Side-chain replacements in a minibinder against the ribonuclease P protein component

The target was the ribonuclease P protein component: MNASNPCRRFPRSARVRTRAQYTIVFDTARRTSDPLLSLHWRTGDTPPRLGMAVSRKVDTRAVGRNRIKRVLRDAMRHLLPELAGGDYVIVARSAAAKATNPQIRDAFLRLLHRAGALPLPAAAGTMPPARTVHPSSLSPTEPEL

The starting minibinder was: QNYSELKEELLSILDFLVEQTEDPEIRREGRILLKEIEKLVKSTDFESESEARSFFKSIFRFMWDFLQ

All structures and changes in binding described here came from computation, not from experiment.

(1) The first mutant combined p.Glu9His and p.Ile13Tyr in binder helix 1 with p.Gln68Trp at the C-terminus, and was predicted to bind far worse. Glu9 had made polar contacts with target Arg31, Ser38 and His40, Ile13 had nestled against target Tyr22, Val25 and Val91, and Gln68 had met target Arg15. No reliable pose emerged to distinguish the effects, and the starting design remained the current lead.

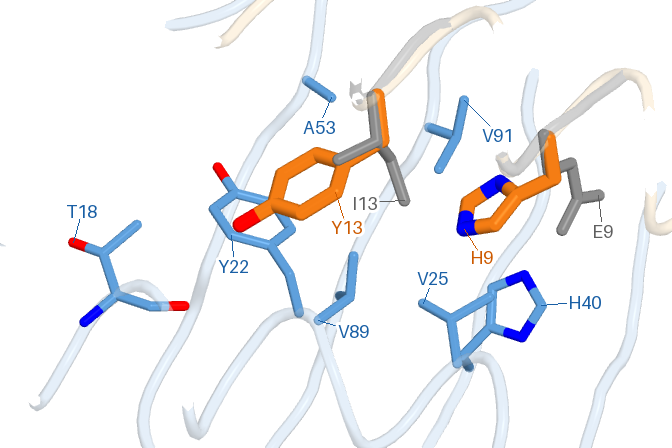
Replacements p.Ile13Tyr and p.Glu9His overlaid on the earlier pose, with old side chains gray, new ones orange and target residues, including Tyr22, His40 and Val91, blue. The close-ups each come from a single predicted structure, whose polar contacts are dashed; the text counts only contacts that most of the models share.

(2) On its own, p.Glu9Asp was predicted to boost binding. Aspartate gave up the salt bridge to target Arg31 in this model, but kept the hydrogen bonds to Ser38 and His40 and added contact with Val91. The shorter acid apparently fitted this site more snugly, and it was carried forward.

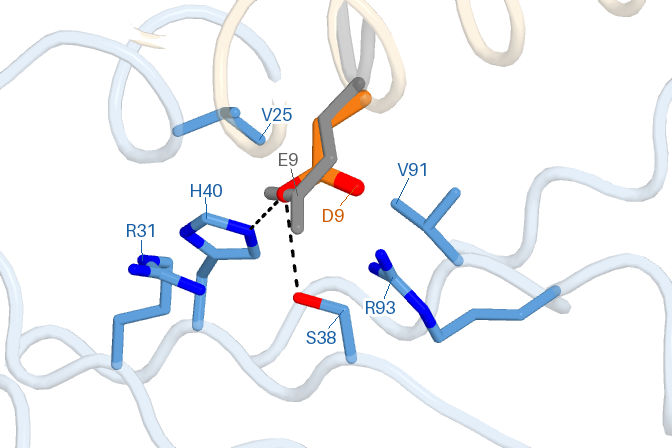
Replacement p.Glu9Asp beside target Arg31, Ser38, His40 and Val91.

(3) Pairing p.Asp9Thr with p.Arg53Asp in helix 3 diminished predicted binding. Threonine leaned on target Val25 without hydrogen-bonding to Ser38 or His40. Arg53 had bonded to the target backbone at Val25 and Asp27, whereas Asp53 only grazed Phe26. Either loss could have been responsible, and neither replacement was kept.

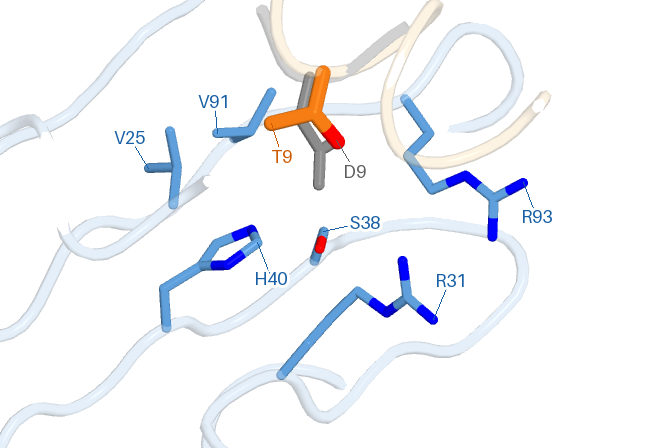
Replacement p.Asp9Thr with target Val25, Ser38 and His40.

(4) A helix 1 mutant carrying p.Leu6Arg and p.Glu19Lys was much less likely to bind, by the model, and was discarded. Leu6 had lain loosely near target Arg31, while Glu19 had formed a salt bridge with target Arg56. Both new cations may have been repelled, although no dependable pose was available to show it.

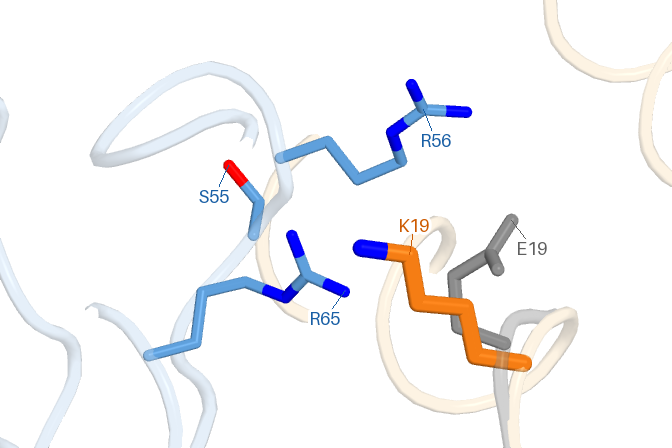
Replacement p.Glu19Lys near target Ser55, Arg56 and Arg65.

(5) The single replacement p.Glu19Val left predicted binding about the same. Valine still rested against target Arg56 without the salt bridge, suggesting that this ion pair was dispensable. The current lead kept Glu19.

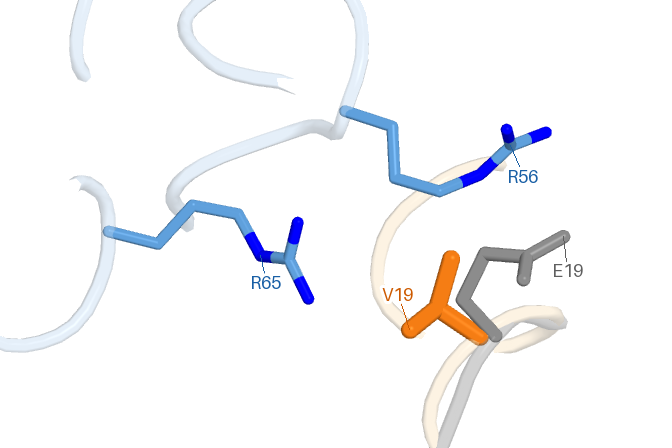
Replacement p.Glu19Val near target Arg56 and Arg65, with the old binder overlaid on the new pose.

(6) With p.Phe16Glu in helix 1 and p.Arg61Lys in helix 3, the design was predicted to bind far better and became the current lead. Phe16 had lain against target Tyr22 and Ala53. Glutamate kept the Ala53 contact, hydrogen-bonded to the Val54 backbone and formed a salt bridge with Lys69. Since binder position 61 remained a cation near target Arg19, Glu16 was the likelier cause, though it was not tested alone.

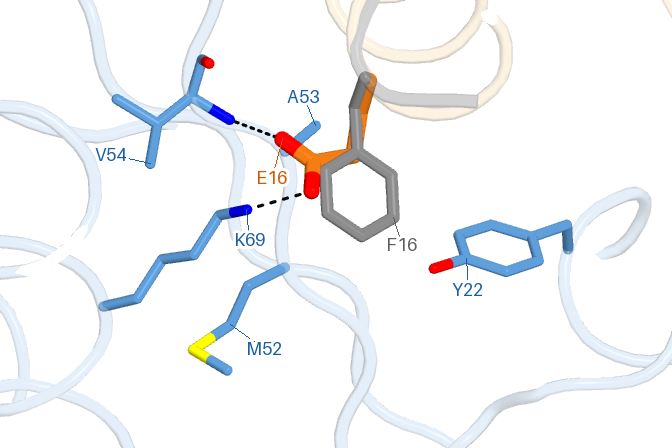
Replacement p.Phe16Glu among target Tyr22, Ala53, Val54 and Lys69.

(7) Predicted binding fell with p.Glu16Val and the helix 3 replacement p.Lys57Asn, so both were dropped. Valine touched target Ala53, Ser55 and Leu145 but could not reproduce the polar bonds to Val54 and Lys69. Binder position 57 exchanged its salt bridge with target Asp27 for a hydrogen bond.

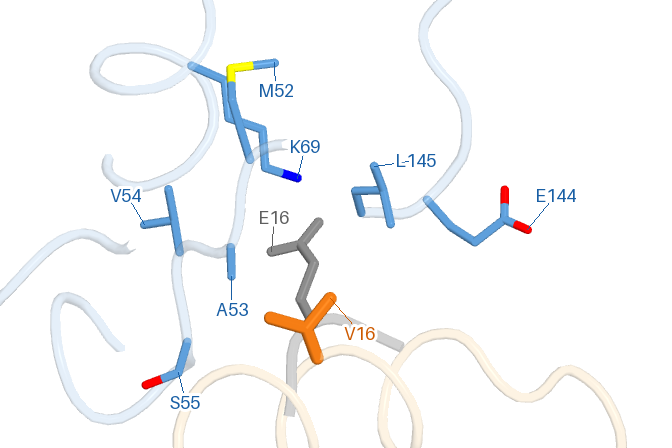
Replacement p.Glu16Val with target Ala53, Ser55, Lys69 and Leu145.

(8) Combining p.Lys57Asn with p.Asp65Trp, also in helix 3, made little difference to predicted binding, and neither was retained. Asn57 lost the salt bridge to target Asp27, and Trp65 found no lasting partner where aspartate had brushed target Arg19. This tolerance pointed to Val16 as the main liability in the preceding mutant.

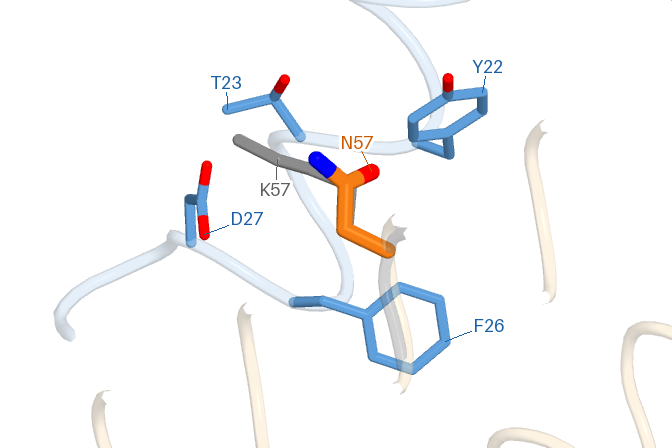
Replacement p.Lys57Asn near target Thr23, Phe26 and Asp27, with the old binder overlaid on the new pose.

(9) In helix 2, p.Lys42Tyr left the design about as likely to bind, by the model. It removed a positive charge near target Lys57, but tyrosine made no stable contact. The repulsion was presumably minor, and Lys42 stayed.

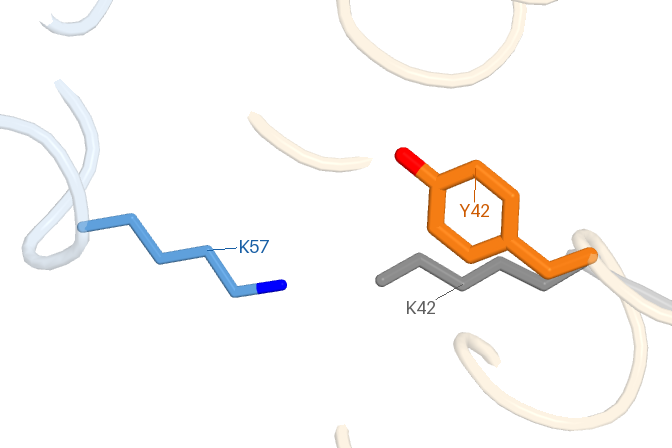
Replacement p.Lys42Tyr and target Lys57.

(10) The helix 3 replacement p.Phe56Met was predicted to be roughly neutral and was not adopted. Both side chains lay against target Phe26, which suggested that this contact did not require an aromatic partner.

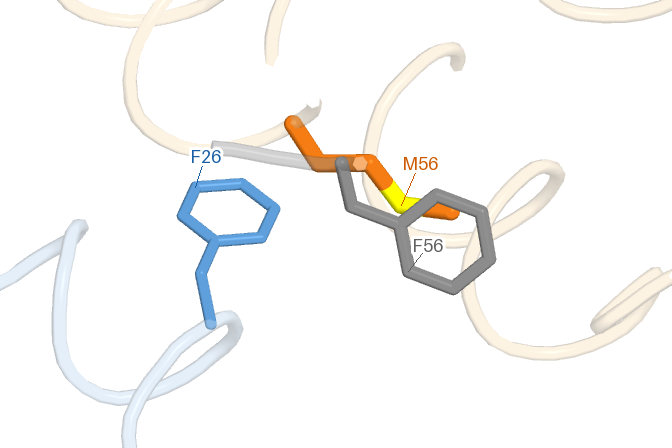
Replacement p.Phe56Met and target Phe26.

(11) Together, p.Glu16Lys and p.Glu19Lys were predicted to diminish binding severely and were rejected. The glutamates had paired with target Lys69 and Arg56, respectively. The mutant could not be placed with confidence, plausibly because both attractions had become repulsions.

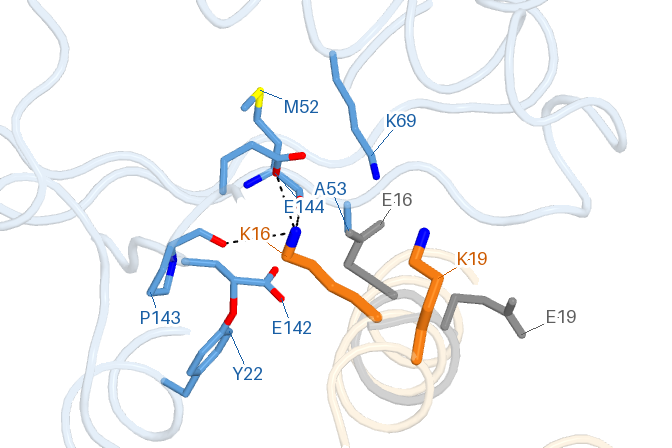
Replacements p.Glu16Lys and p.Glu19Lys with target Met52, Ala53 and Lys69.

(12) The helix 2 mutant with p.Arg31Lys and p.Glu38Leu was predicted to bind worse and was set aside. Binder position 31 still held a positive charge against target Arg56, whereas Leu38 forfeited the salt bridge to target Lys57. That loss seemed the more probable explanation.

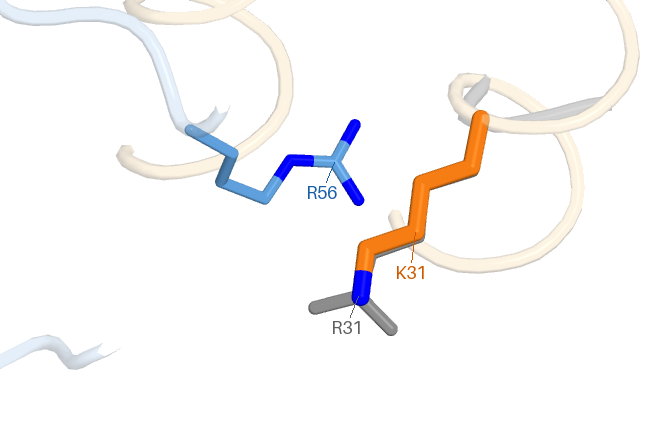
Replacement p.Arg31Lys beside target Arg56, with the old binder overlaid on the new pose.

(13) Predicted binding was essentially unchanged by p.Arg31Glu, and the current lead stood. A like-charge encounter with target Arg56 became a salt bridge, so the local contacts did not explain the lack of benefit.

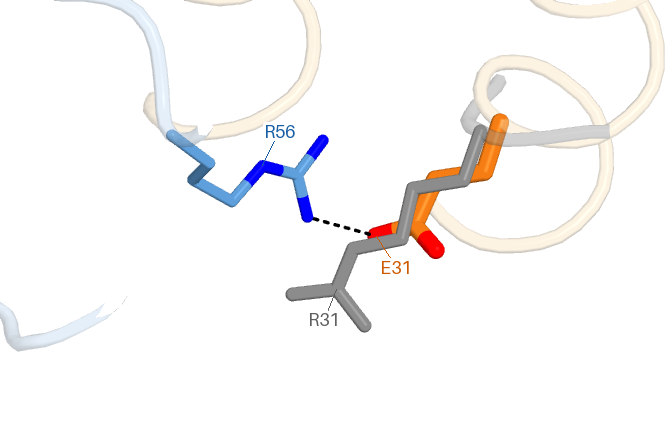
Replacement p.Arg31Glu and target Arg56.

(14) A mutant joining p.Thr44Lys in a loop with p.Ser50Ala and p.Trp64Met in helix 3 was more likely to bind, by the model, and became the current lead. Positions 44 and 50 had no persistent target contact before or after. Trp64 had touched target Thr18 and Arg19, and methionine kept only Arg19, while binder Glu16 gained contact with target Met52. These shifts did not clearly account for the gain.

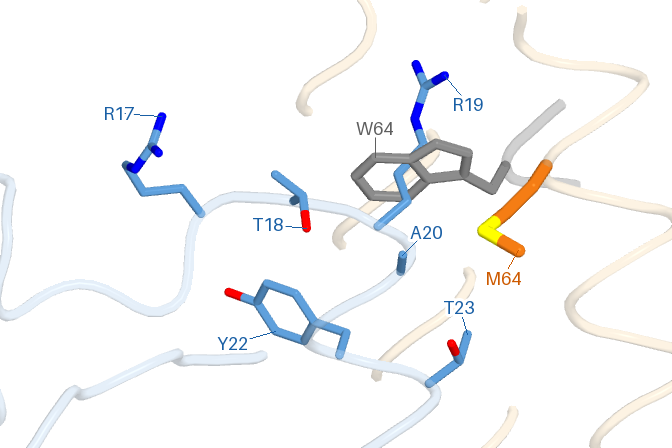
Replacement p.Trp64Met near target Thr18, Arg19 and Thr23.

(15) Introducing p.Ser12His in helix 1 and p.Leu67Glu in helix 3 worsened predicted binding, and neither was kept. Both original residues had only skimmed the target. His12 now engaged target Ser55, Val91 and the Ala92 backbone, and Glu67 paired with target Arg15. However, the binder shifted and its Asp9 lost a salt bridge that the current lead made with target Arg31, perhaps outweighing the additions.

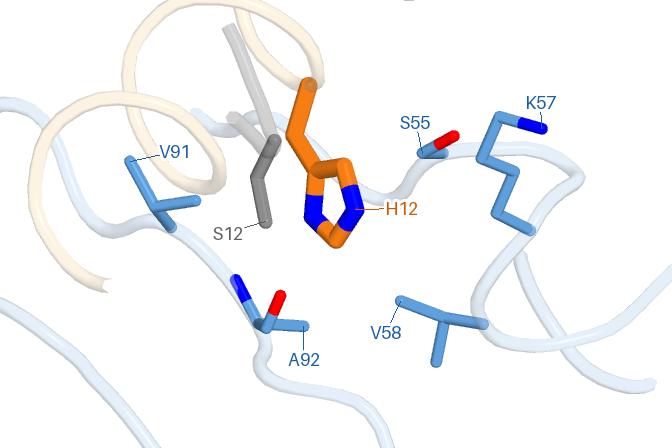
Replacement p.Ser12His beside target Ser55, Val91 and Ala92.

(16) The combination of p.Ser12Gln, p.Glu16Ile and the loop replacement p.Thr21Arg was predicted to bind far worse and was abandoned. Gln12 added hydrogen bonds to target Ser55 and Ala92, but Ile16 retained only target Ala53, losing Met52, Val54 and Lys69. Position 21, previously marginal, brought a positive charge near target Arg15, which may have compounded the loss.

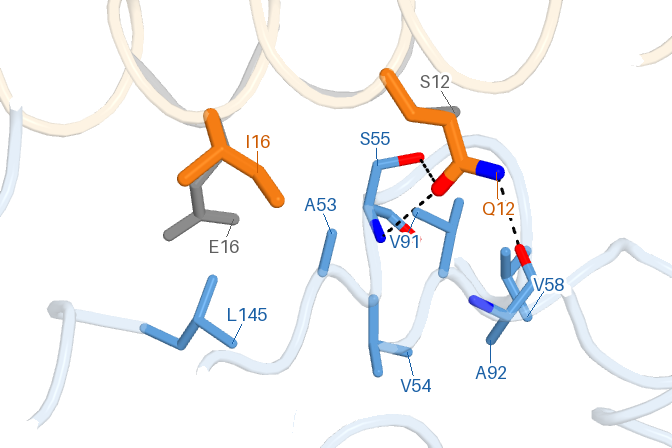
Replacements p.Glu16Ile and p.Ser12Gln near target Ala53, Ser55 and Ala92, with the old binder overlaid on the new pose.

(17) In helix 3, p.Lys57Ala and p.Phe60Leu boosted predicted binding and were both carried forward. Alanine surrendered the salt bridge to target Asp27. Leucine sat against target Tyr22 and Phe26, where phenylalanine had met Thr23 and Phe26, and binder Arg53 regained contact with Phe26. A better nonpolar fit may have more than repaid the lost ion pair.

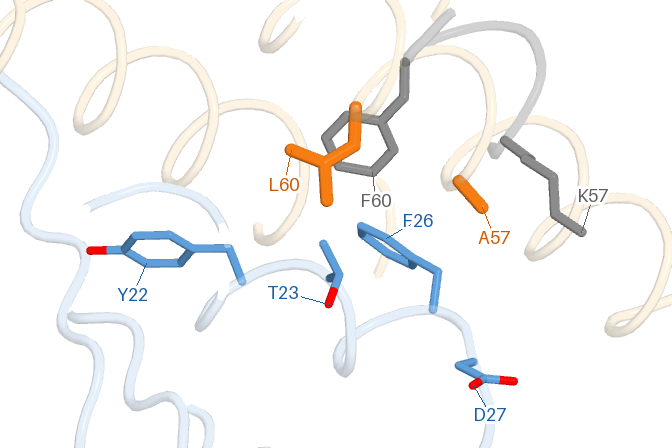
Replacements p.Phe60Leu and p.Lys57Ala with target Tyr22, Thr23, Phe26 and Asp27.

(18) By the model, p.Leu6Met with p.Glu16Tyr made binding much less likely, leaving the current lead in place. Met6 pressed more closely than leucine on target Phe26 and Arg31. Tyr16 contacted target Tyr22 and Ala53 as the original phenylalanine had, and the missing bonds to Val54 and Lys69 probably explained the decline.

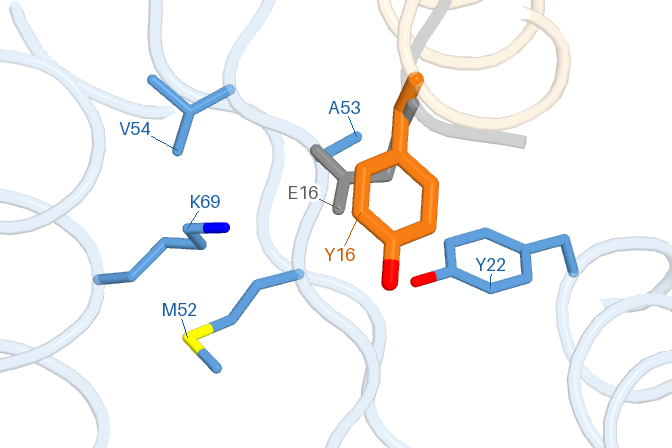
Replacement p.Glu16Tyr among target Tyr22, Ala53, Val54 and Lys69.

The best design overall, mutant 17, was predicted to bind far better than the start. It carried p.Glu9Asp, p.Phe16Glu, p.Thr44Lys, p.Ser50Ala, p.Lys57Ala, p.Phe60Leu, p.Arg61Lys and p.Trp64Met, giving the sequence: QNYSELKEDLLSILDELVEQTEDPEIRREGRILLKEIEKLVKSKDFESEAEARSFFASILKFMMDFLQ

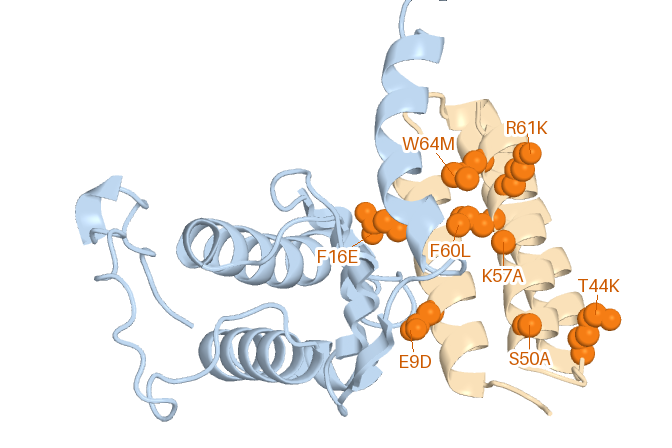
The whole final complex, with the target pale blue, the binder pale orange and side chains differing from the start as orange spheres.

Against this target, the predictions favored well-placed acids on binder helix 1. Aspartate at position 9, bonded to target Ser38 and His40, was the only improvement shown in isolation. Glutamate at position 16 reached target Lys69 and the Val54 backbone, and every mutant that removed it fared worse, although each carried other replacements. Binder Asp15 and Glu38 paired with target Arg56 and Lys57, but their individual contributions were untested.

The predictions also favored nonpolar side chains over target Tyr22, Val25 and Phe26, supplied by binder Leu10, Ile13, Leu60 and either phenylalanine or methionine at 56, with Arg53 bonding to the adjacent target backbone. They disfavored combinations that added cations in or just after helix 1, put a hydrophobic or aromatic residue at 16, or enlarged Ser12. Extra contacts alone did not ensure better predicted binding, particularly when they came with a loss at Asp9 or Glu16.